# A nanobody against a post-transcriptional regulator from Halobacillus dabanensis

The nanobody covers a mostly helical surface of its target, a post-transcriptional regulator from Halobacillus dabanensis, where hydrophobic side chains lie among polar and charged ones. All structures and outcomes here are model predictions rather than laboratory measurements.

Target sequence: MDRNTLAYYLEDLWSKGFKLSDEDVQFIYFGKNSTNATEWKTIIALRMTLKIQKSFDPSFFISVLEYVSSPHIKQKRQAYEAIESRLSIAETTNH

Starting nanobody: QVQLVESGGSLVQPGGSLRLSCAASGRTFSDYAMGWFRQAPGKEREFVAAISRTGLGTNYADSAKGRFTLSRDNTKNTVYLQMNSLKPDDTAVYYCAASSDFYLNEERFRGDYWGQGTQVTVSS

Folding the sequences together gives this model.
């Protein structure tokens, strides 16, 4: 199994005790296919979701995936920077 | 800077339907998640629904689930809230909001830009 595949990454999470439900896995593949995202972009979206949310949140995951699936993002560094810059824009004002 | 203008609010009978629109002006509407909030007199503003930048993700408040449908058309820079089976408790000013981050859930949706609101009144 290629270590850079989504399938390998999911297996690795499972072996380390982070057990996604069948519904979660199906939604991850739905998101990948619907956005035409590459394997590595999907992995980054999932990794960042788990890092930030401490669990799989489908709405957060799909929002990140929609953003990083852009063809303008060609390198993993670009993907992480894009996600981080959006999170750092957050403001406390709501008026 | 994004400017948001809601429309479609009116007086309707209980059980009726209404479709709200939120038109955006300015750049890059498709870069924003969009949400609807509402505020009844004497109450705090409450979350109604949010939709991700391409429409693949949605989140609805419990009071909206099964009755309201949020959609967007990025070619028209517009988000829509279809409201069915309206109740008197749905009477409020409805606000459209745009967010530049990834949260769609009520507790963390950030309204970076807001419209002026449109009045919905459900009365027999």
């Amino acid at each position: 199994m290629d270590r850079n595949t989504l399938a390998y990454y999911l297996e690795d999470l499972w072996s380390k005790g982070f057990k996604l439900s069948d519904e979660d896995v199906q939604f991850i593949y739905f998101g990948k296919n619907s956005t035409n995202a590459t394997e590595w972009k999907t992995i980054i979206a999932l990794r960042m979701t788990l890092k930030i949310q401490k669990s799989f949140d489908p709405s957060f995951f799909i929002s990140v995936l929609e953003y990083v699936s852009s063809p303008h993002i060609k390198q993993k560094r670009q993907a992480y920077e894009a996600i981080e810059s959006r999170l750092s824009i957050a403001e406390t004002t709501n008026h | 800077q994004v400017q948001l203008v809601e429309s479609g609010g009116s007086l309707v009978q209980p059980g009726g339907s209404l479709r709200l629109s939120c038109a955006a002006s300015g750049r890059t509407f498709s870069d924003y998640a969009m949400g609807w909030f509402r505020q009844a007199p004497g109450k705090e503003r409450e979350f109604v629904a949010a939709i991700s930048r391409t429409g693949l993700g949605t989140n609805y408040a419990d009071s909206a689930k099964g009755r309201f449908t949020l959609s967007r058309d990025n070619t028209k820079n517009t988000v829509y809230l279809q409201m069915n089976s309206l109740k008197p408790d749905d009477t409020a000013v409805y606000y459209c909001a745009a967010s530049s981050d990834f949260y769609l859930n009520e507790e963390r949706f950030r309204g970076d830009y807001w419209g002026q609101g449109t009045q919905v009144t459900v009365s027999s």

Numbering runs sequentially along each chain, without an antibody scheme. Initially, the binder's CDR2 lies against target S34, I62 and E66, while CDR3 covers the stretch from S59 to Y67 and the region around R86. Each design mutates the best one so far, which we call the baseline.

## Design 1: F102→L

Given F102→L, the variant is expected to bind better than the starting nanobody. This CDR3 phenylalanine packs against target F60, S63, V64, Y67, I83, R86 and L87. Leucine gives up the packing on F60 and S63, keeps the backbone hydrogen bond to S63, and adds a backbone-to-backbone bond with R86. Elsewhere, binder L104 settles against S63, and binder R53 comes near the like charge of R86. The smaller hydrophobe may let the main chain seat more closely. L102 joins the baseline.

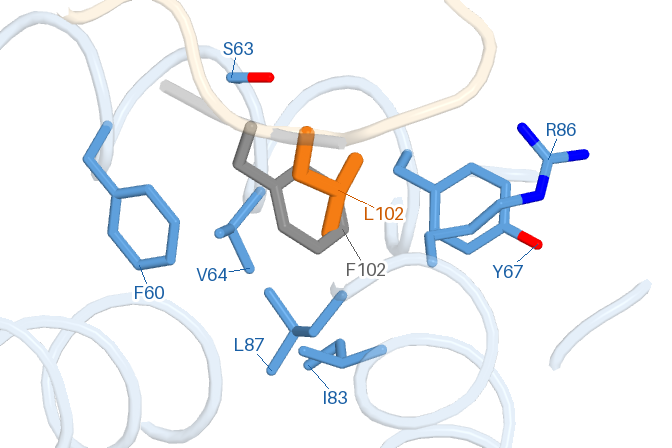
F102→L among target F60, V64, Y67, I83 and R86, with the old side chain gray, the new one orange and target residues blue. Dashes in these pictures mark polar contacts in a single prediction; the text counts only contacts that most of the models share.

## Design 2: S52→G

If the binder undergoes S52→G, its complex is predicted to form far less readily. This CDR2 serine hydrogen-bonds to target E66, and with glycine no reliable binding pose emerges. Losing the hydroxyl and loosening the loop could both contribute. We keep serine.

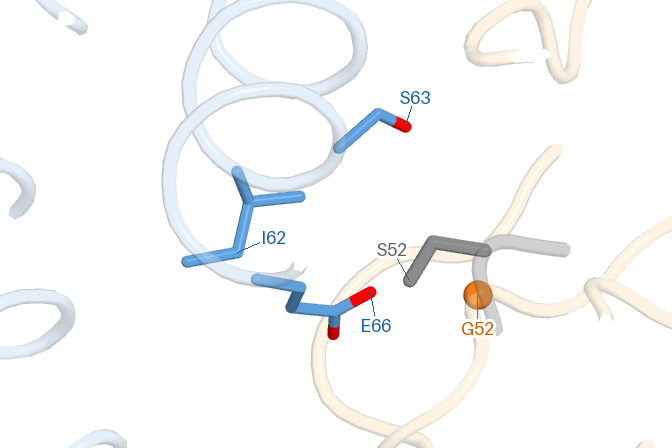
S52→G beside target I62, S63 and E66.

## Design 3: S52→I

With S52→I, predicted binding is much worse than the baseline's. The model cannot place this variant confidently, so there are no new contacts to read. Isoleucine has no hydroxyl to offer target E66, and it would put a bulky hydrocarbon beside a carboxylate.

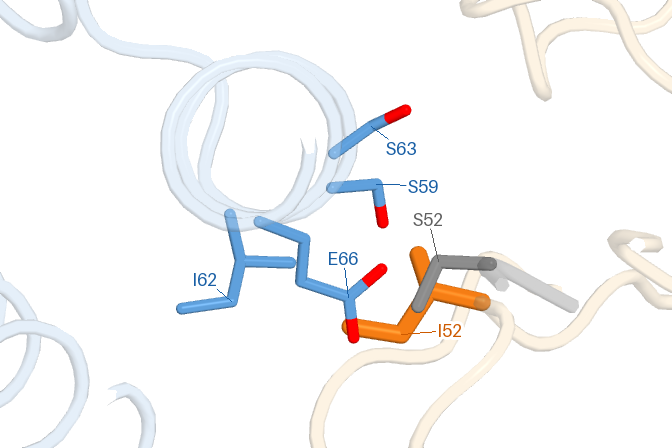
S52→I near target S59, I62, S63 and E66.

## Design 4: G57→R

The G57→R variant is expected to fall far short of the baseline in binding. This CDR2 glycine only grazes target I62 and E66, yet arginine leaves the complex without a dependable pose. There may be no room for so large a side chain, or the loop may need a backbone shape that favors glycine.

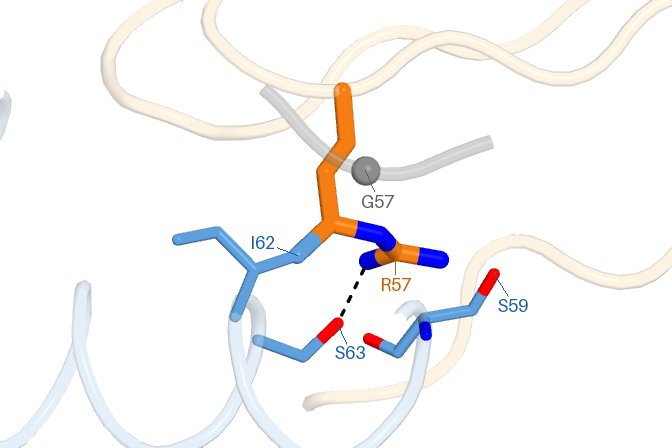
G57→R near target S59, I62 and S63.

## Design 5: S52→V

After S52→V, the modelled complex forms far less readily, and its geometry is again uncertain. Glycine, isoleucine and valine differ in size, but none can replace serine's hydrogen bond to target E66. That missing bond is the simplest explanation for all three, and S52 stays.

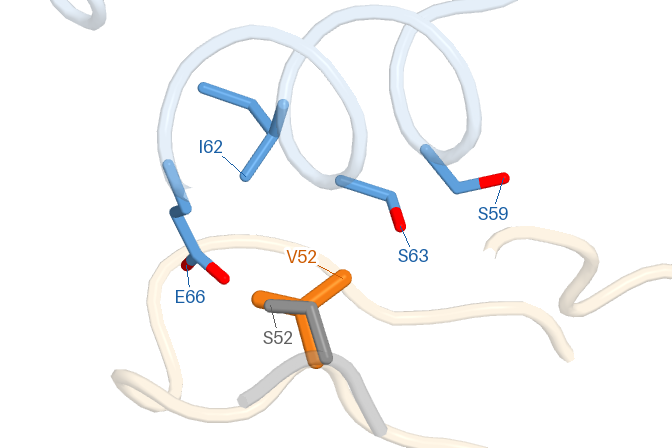
S52→V alongside target S59, I62, S63 and E66.

## Design 6: Y103→F

For Y103→F, the prediction is about the same binding. The CDR3 tyrosine rests on target F60 and L87; phenylalanine keeps both and also touches target I52. Binder R53 meanwhile bonds to the backbone of E66 and moves away from R86. The ring appears to do the work, with little owed to the hydroxyl. The baseline keeps tyrosine.

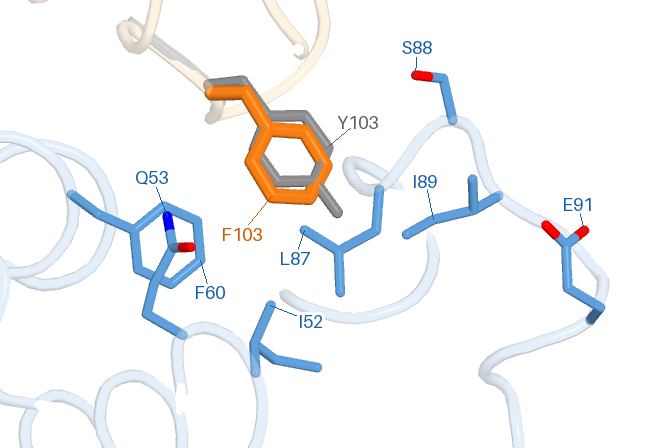
Y103→F with target I52, F60 and L87.

## Design 7: Y103→L

Given Y103→L, we expect binding far below the baseline's. Tyrosine's packing on target F60 and L87 gives way to a complex the model cannot settle. Since phenylalanine is tolerated, hydrophobicity alone seems insufficient: this surface probably needs the reach and flat face of a ring.

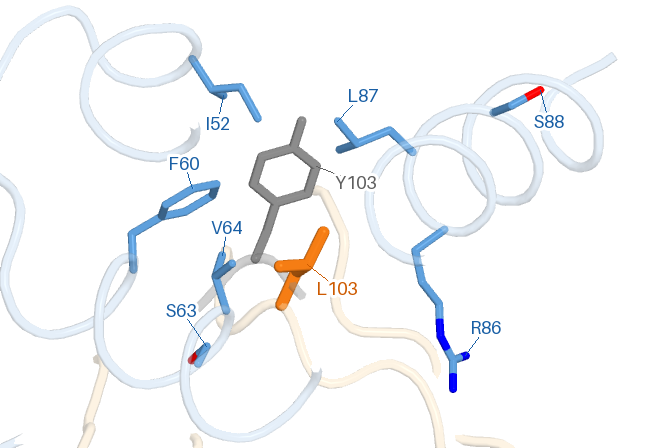
Y103→L near target I52, F60 and L87.

## Design 8: D101→L

If the binder takes D101→L, the complex is predicted to form more readily. The CDR3 aspartate touches and hydrogen-bonds to target S88. Leucine loses that bond but packs on both S88 and R86, and binder R53 no longer sits close to R86.

An acid might look like the natural neighbor for R86, but the aspartate makes no salt bridge with it. Arginine also has a hydrocarbon stem, and covering it probably pays better than holding a carboxylate at the interface. L101 is carried forward.

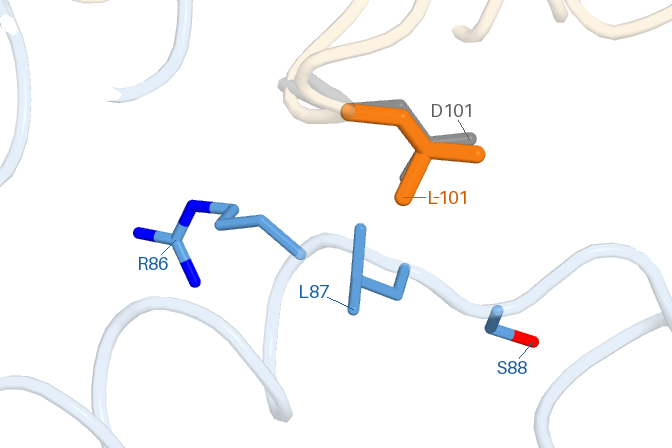
D101→L against target R86, L87 and S88.

## Design 9: Y103→F

With L101 in place, Y103→F gives roughly unchanged predicted binding. Here the tyrosine also hydrogen-bonds to the backbone of target L87. Phenylalanine loses that bond, retains F60 and L87, and picks up target I52, apparently an even trade. Tyrosine stays.

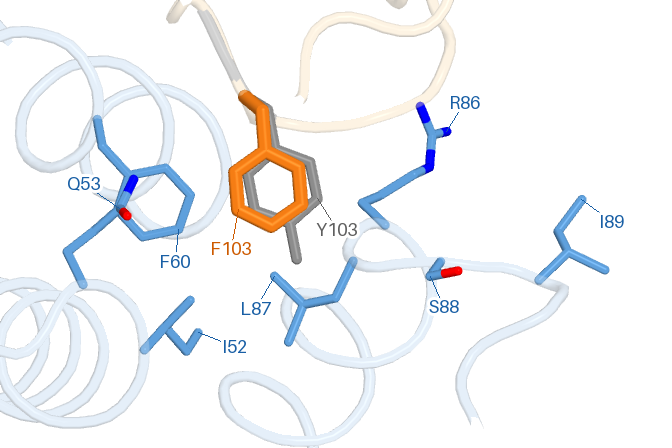
Y103→F in the L101 background, with target I52, F60 and L87.

## Design 10: R53→E

Given R53→E, the variant is expected to bind far more weakly than the baseline. This CDR2 arginine packs on target Y67 and bonds through its backbone to E66. Glutamate forms a salt bridge with target R86 but loses both of those contacts. The damage spreads: binder L56 loses its backbone bond and packing with E66, and binder L102 comes off I83.

Attraction to R86, repulsion from E66, or both may pull CDR2 out of position. The new salt bridge does not make up for that, and we keep R53.

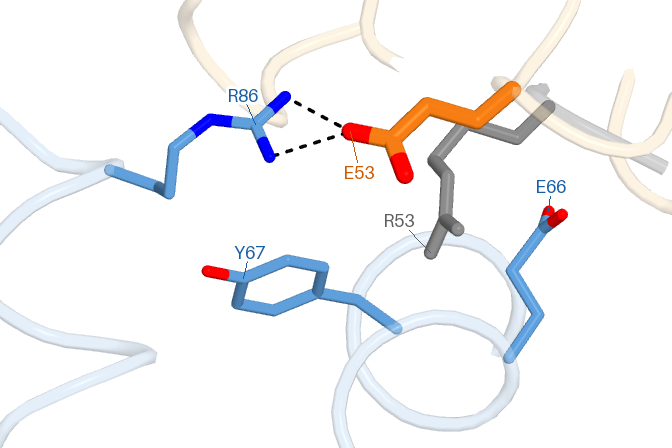
R53→E among target E66, Y67 and R86.

## Design 11: L102→S

With L102→S, complex formation is predicted to be far less favorable. Leucine packs against target S63, V64, Y67, I83 and R86, with backbone bonds to S63 and R86, whereas serine yields no trustworthy pose. Both phenylalanine and leucine can occupy this largely hydrophobic pocket; a small polar residue presumably leaves it unfilled. L102 remains.

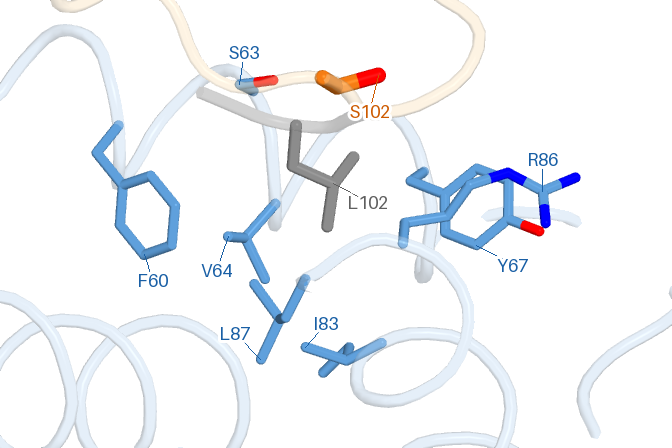
L102→S laid onto the earlier design's pose, with target V64, Y67, I83 and R86.

## Design 12: S100→G

The S100→G variant comes out about level in predicted binding. This CDR3 serine bonds to target R86 through its backbone, and glycine does the same. Unlike binder S52, it seems to have little use for its side chain. With nothing gained, the baseline is unchanged.

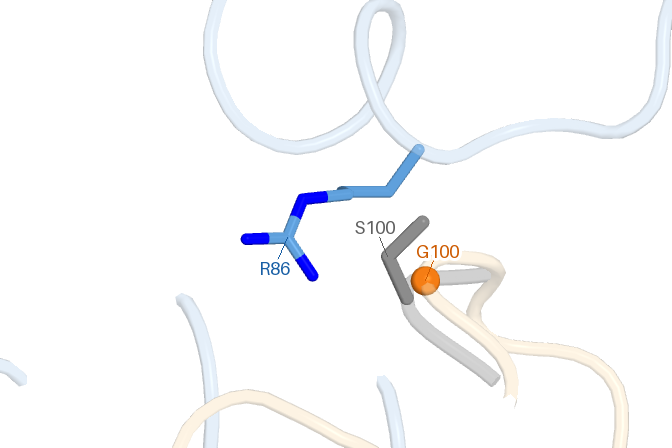
S100→G next to target R86.

## Design 13: A33→L

Given A33→L, the variant is expected to surpass the baseline in binding. The CDR1 alanine has no persistent target contact, and leucine only brushes target S63. Around it, binder L56 gains packing on I62, while binder S52 and L104 stop packing on S63. Leucine may adjust how the neighboring loops sit, but the contacts do not clearly explain the gain. L33 enters the baseline.

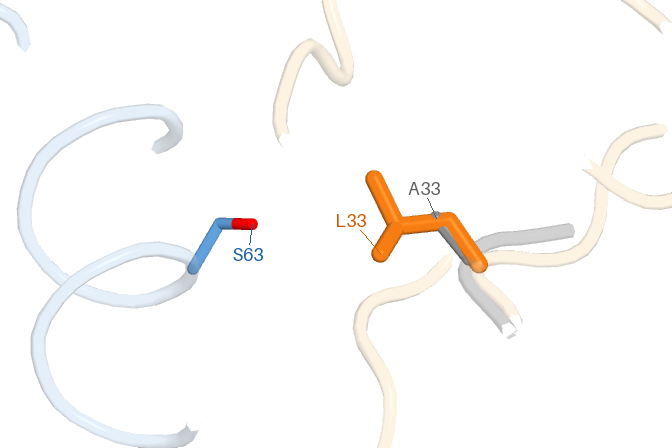
A33→L near target S63.

## Design 14: Y103→R

If the binder undergoes Y103→R, the computed complex forms less readily. Arginine still packs on target F60, adds a hydrogen bond to target Q53, and lies against E91 in a salt bridge, but it loses L87. Its length may explain why it fares less badly than leucine. Even so, the polar contacts seem a poor substitute for a ring spanning F60 and L87, and Y103 is retained.

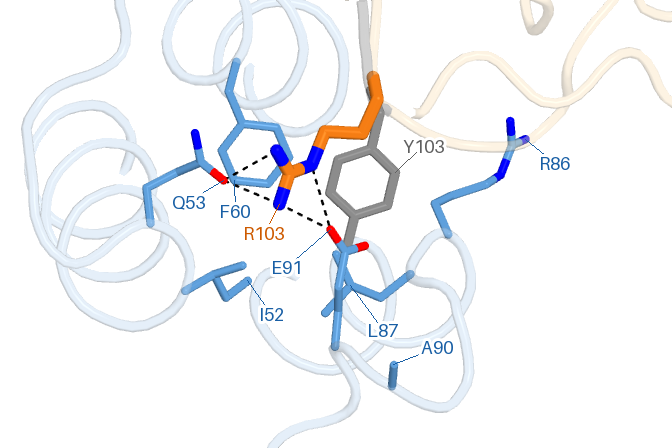
Y103→R among target Q53, F60, L87 and E91.

## Design 15: T54→R

For T54→R, the prediction is better binding. The CDR2 threonine packs on target E66 and hydrogen-bonds to it through both side chain and backbone. Arginine gives up the side-chain bond, keeps the rest, and reaches out to pack on target T35 and hydrogen-bond to S69. Binder R53 loses its bond to the E66 backbone and again approaches R86. The wider reach plausibly outweighs these costs, and a positive charge may suit the surroundings of E66. R54 is carried forward.

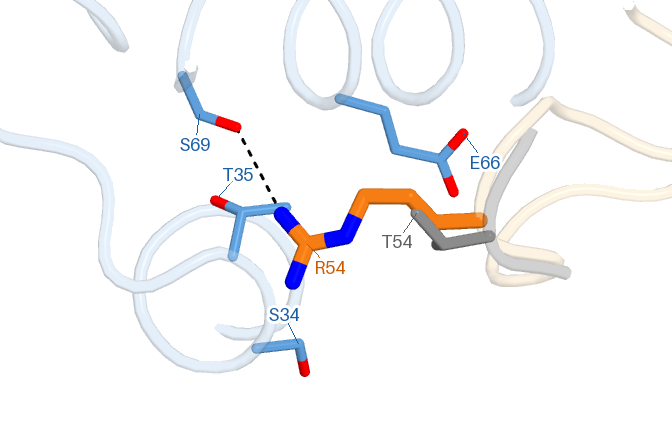
T54→R with target S34, T35, E66 and S69.

## Design 16: Y103→F

With L33 and R54 now present, Y103→F is expected to match the baseline in binding. Phenylalanine again exchanges the hydrogen bond to the backbone of target L87 for contact with target I52, while staying on F60 and L87. The two rings look interchangeable across these backgrounds, and tyrosine remains.

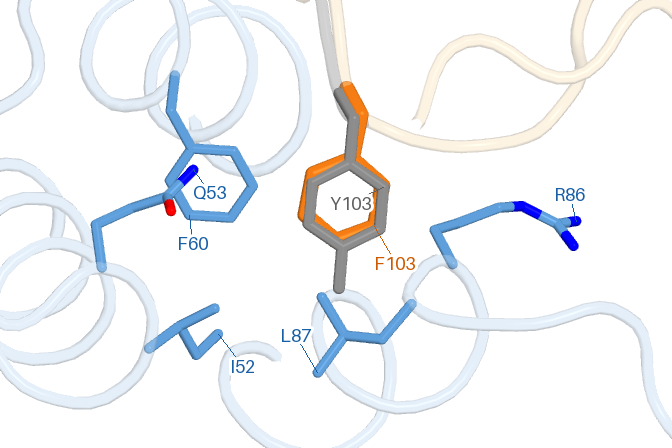
Y103→F in the L33 and R54 background, near target I52, F60 and L87.

## Design 17: L101→Y

After L101→Y, the complex is predicted to form about as readily. In this baseline, leucine packs only on target R86, while tyrosine extends over L87 and S88 too. The extra coverage brings no clear benefit, so we keep leucine.

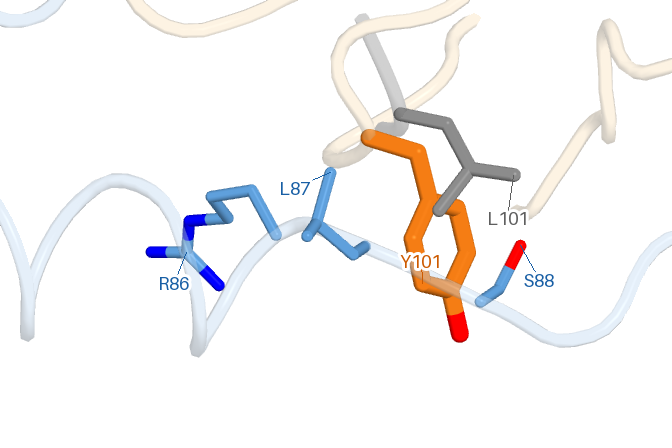
L101→Y against target R86, L87 and S88.

## Design 18: L101→F

The L101→F variant also shows about the same predicted binding. Like tyrosine, phenylalanine adds target L87 and S88 to leucine's contact with R86. All three side chains cover R86, which aspartate does not, suggesting that this shared packing is what matters. L101 stays.

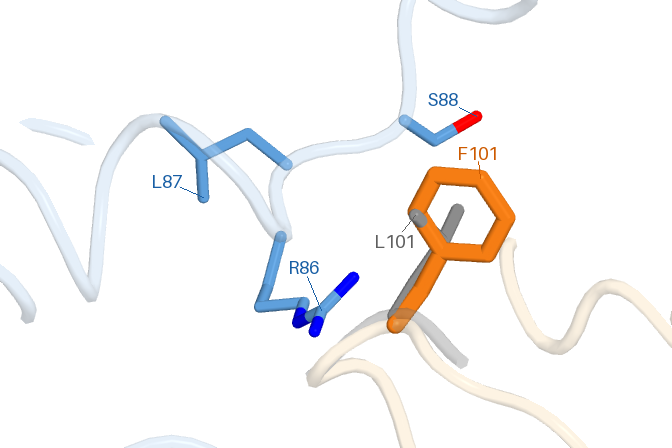
L101→F beside target R86, L87 and S88.

## The resulting nanobody

The best design overall is design 15, carrying A33→L, T54→R, D101→L and F102→L. It is predicted to bind far better than the starting nanobody, and the model is confident in its interface.

Final sequence: QVQLVESGGSLVQPGGSLRLSCAASGRTFSDYLMGWFRQAPGKEREFVAAISRRGLGTNYADSAKGRFTLSRDNTKNTVYLQMNSLKPDDTAVYYCAASSLLYLNEERFRGDYWGQGTQVTVSS

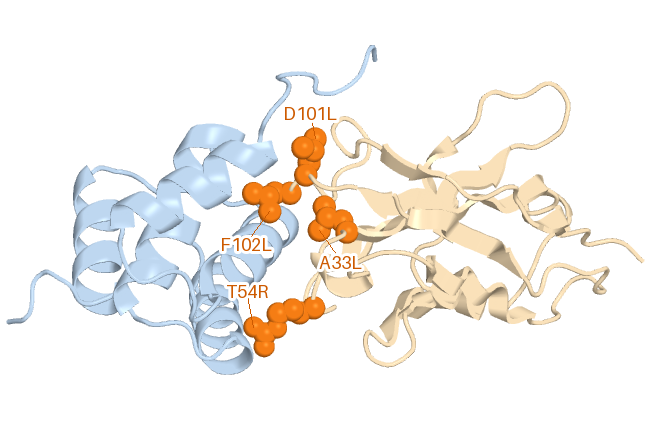
The whole final complex, with the target pale blue, the binder pale orange and side chains that differ from the start as orange spheres.

## What this target wants from a binder

The predictions favor a CDR2 that surrounds target E66 with hydrogen bonds, from the serine at binder position 52 and the backbone of residues 53 to 56. Arginine at 53 rests on Y67, arginine at 54 reaches T35 and S69, and leucine at 56 covers S34, I62 and E66.

In CDR3, they favor leucine at 102, set among target V64, Y67, I83 and R86 and held by backbone bonds to S63 and R86. Position 103 needs an aromatic ring on F60 and L87, either tyrosine or phenylalanine. Position 101 prefers leucine or an aromatic against R86, while 100 works through its backbone and accepts serine or glycine. In CDR1, leucine at 33 is favored over alanine, perhaps indirectly.

The predictions argue against removing the hydroxyl at 52, placing glutamate at 53 or arginine at 57, shrinking 102 to serine, and replacing the ring at 103 with leucine or arginine. They also caution against trading established packing and backbone bonds for a salt bridge, whether to target R86 or E91.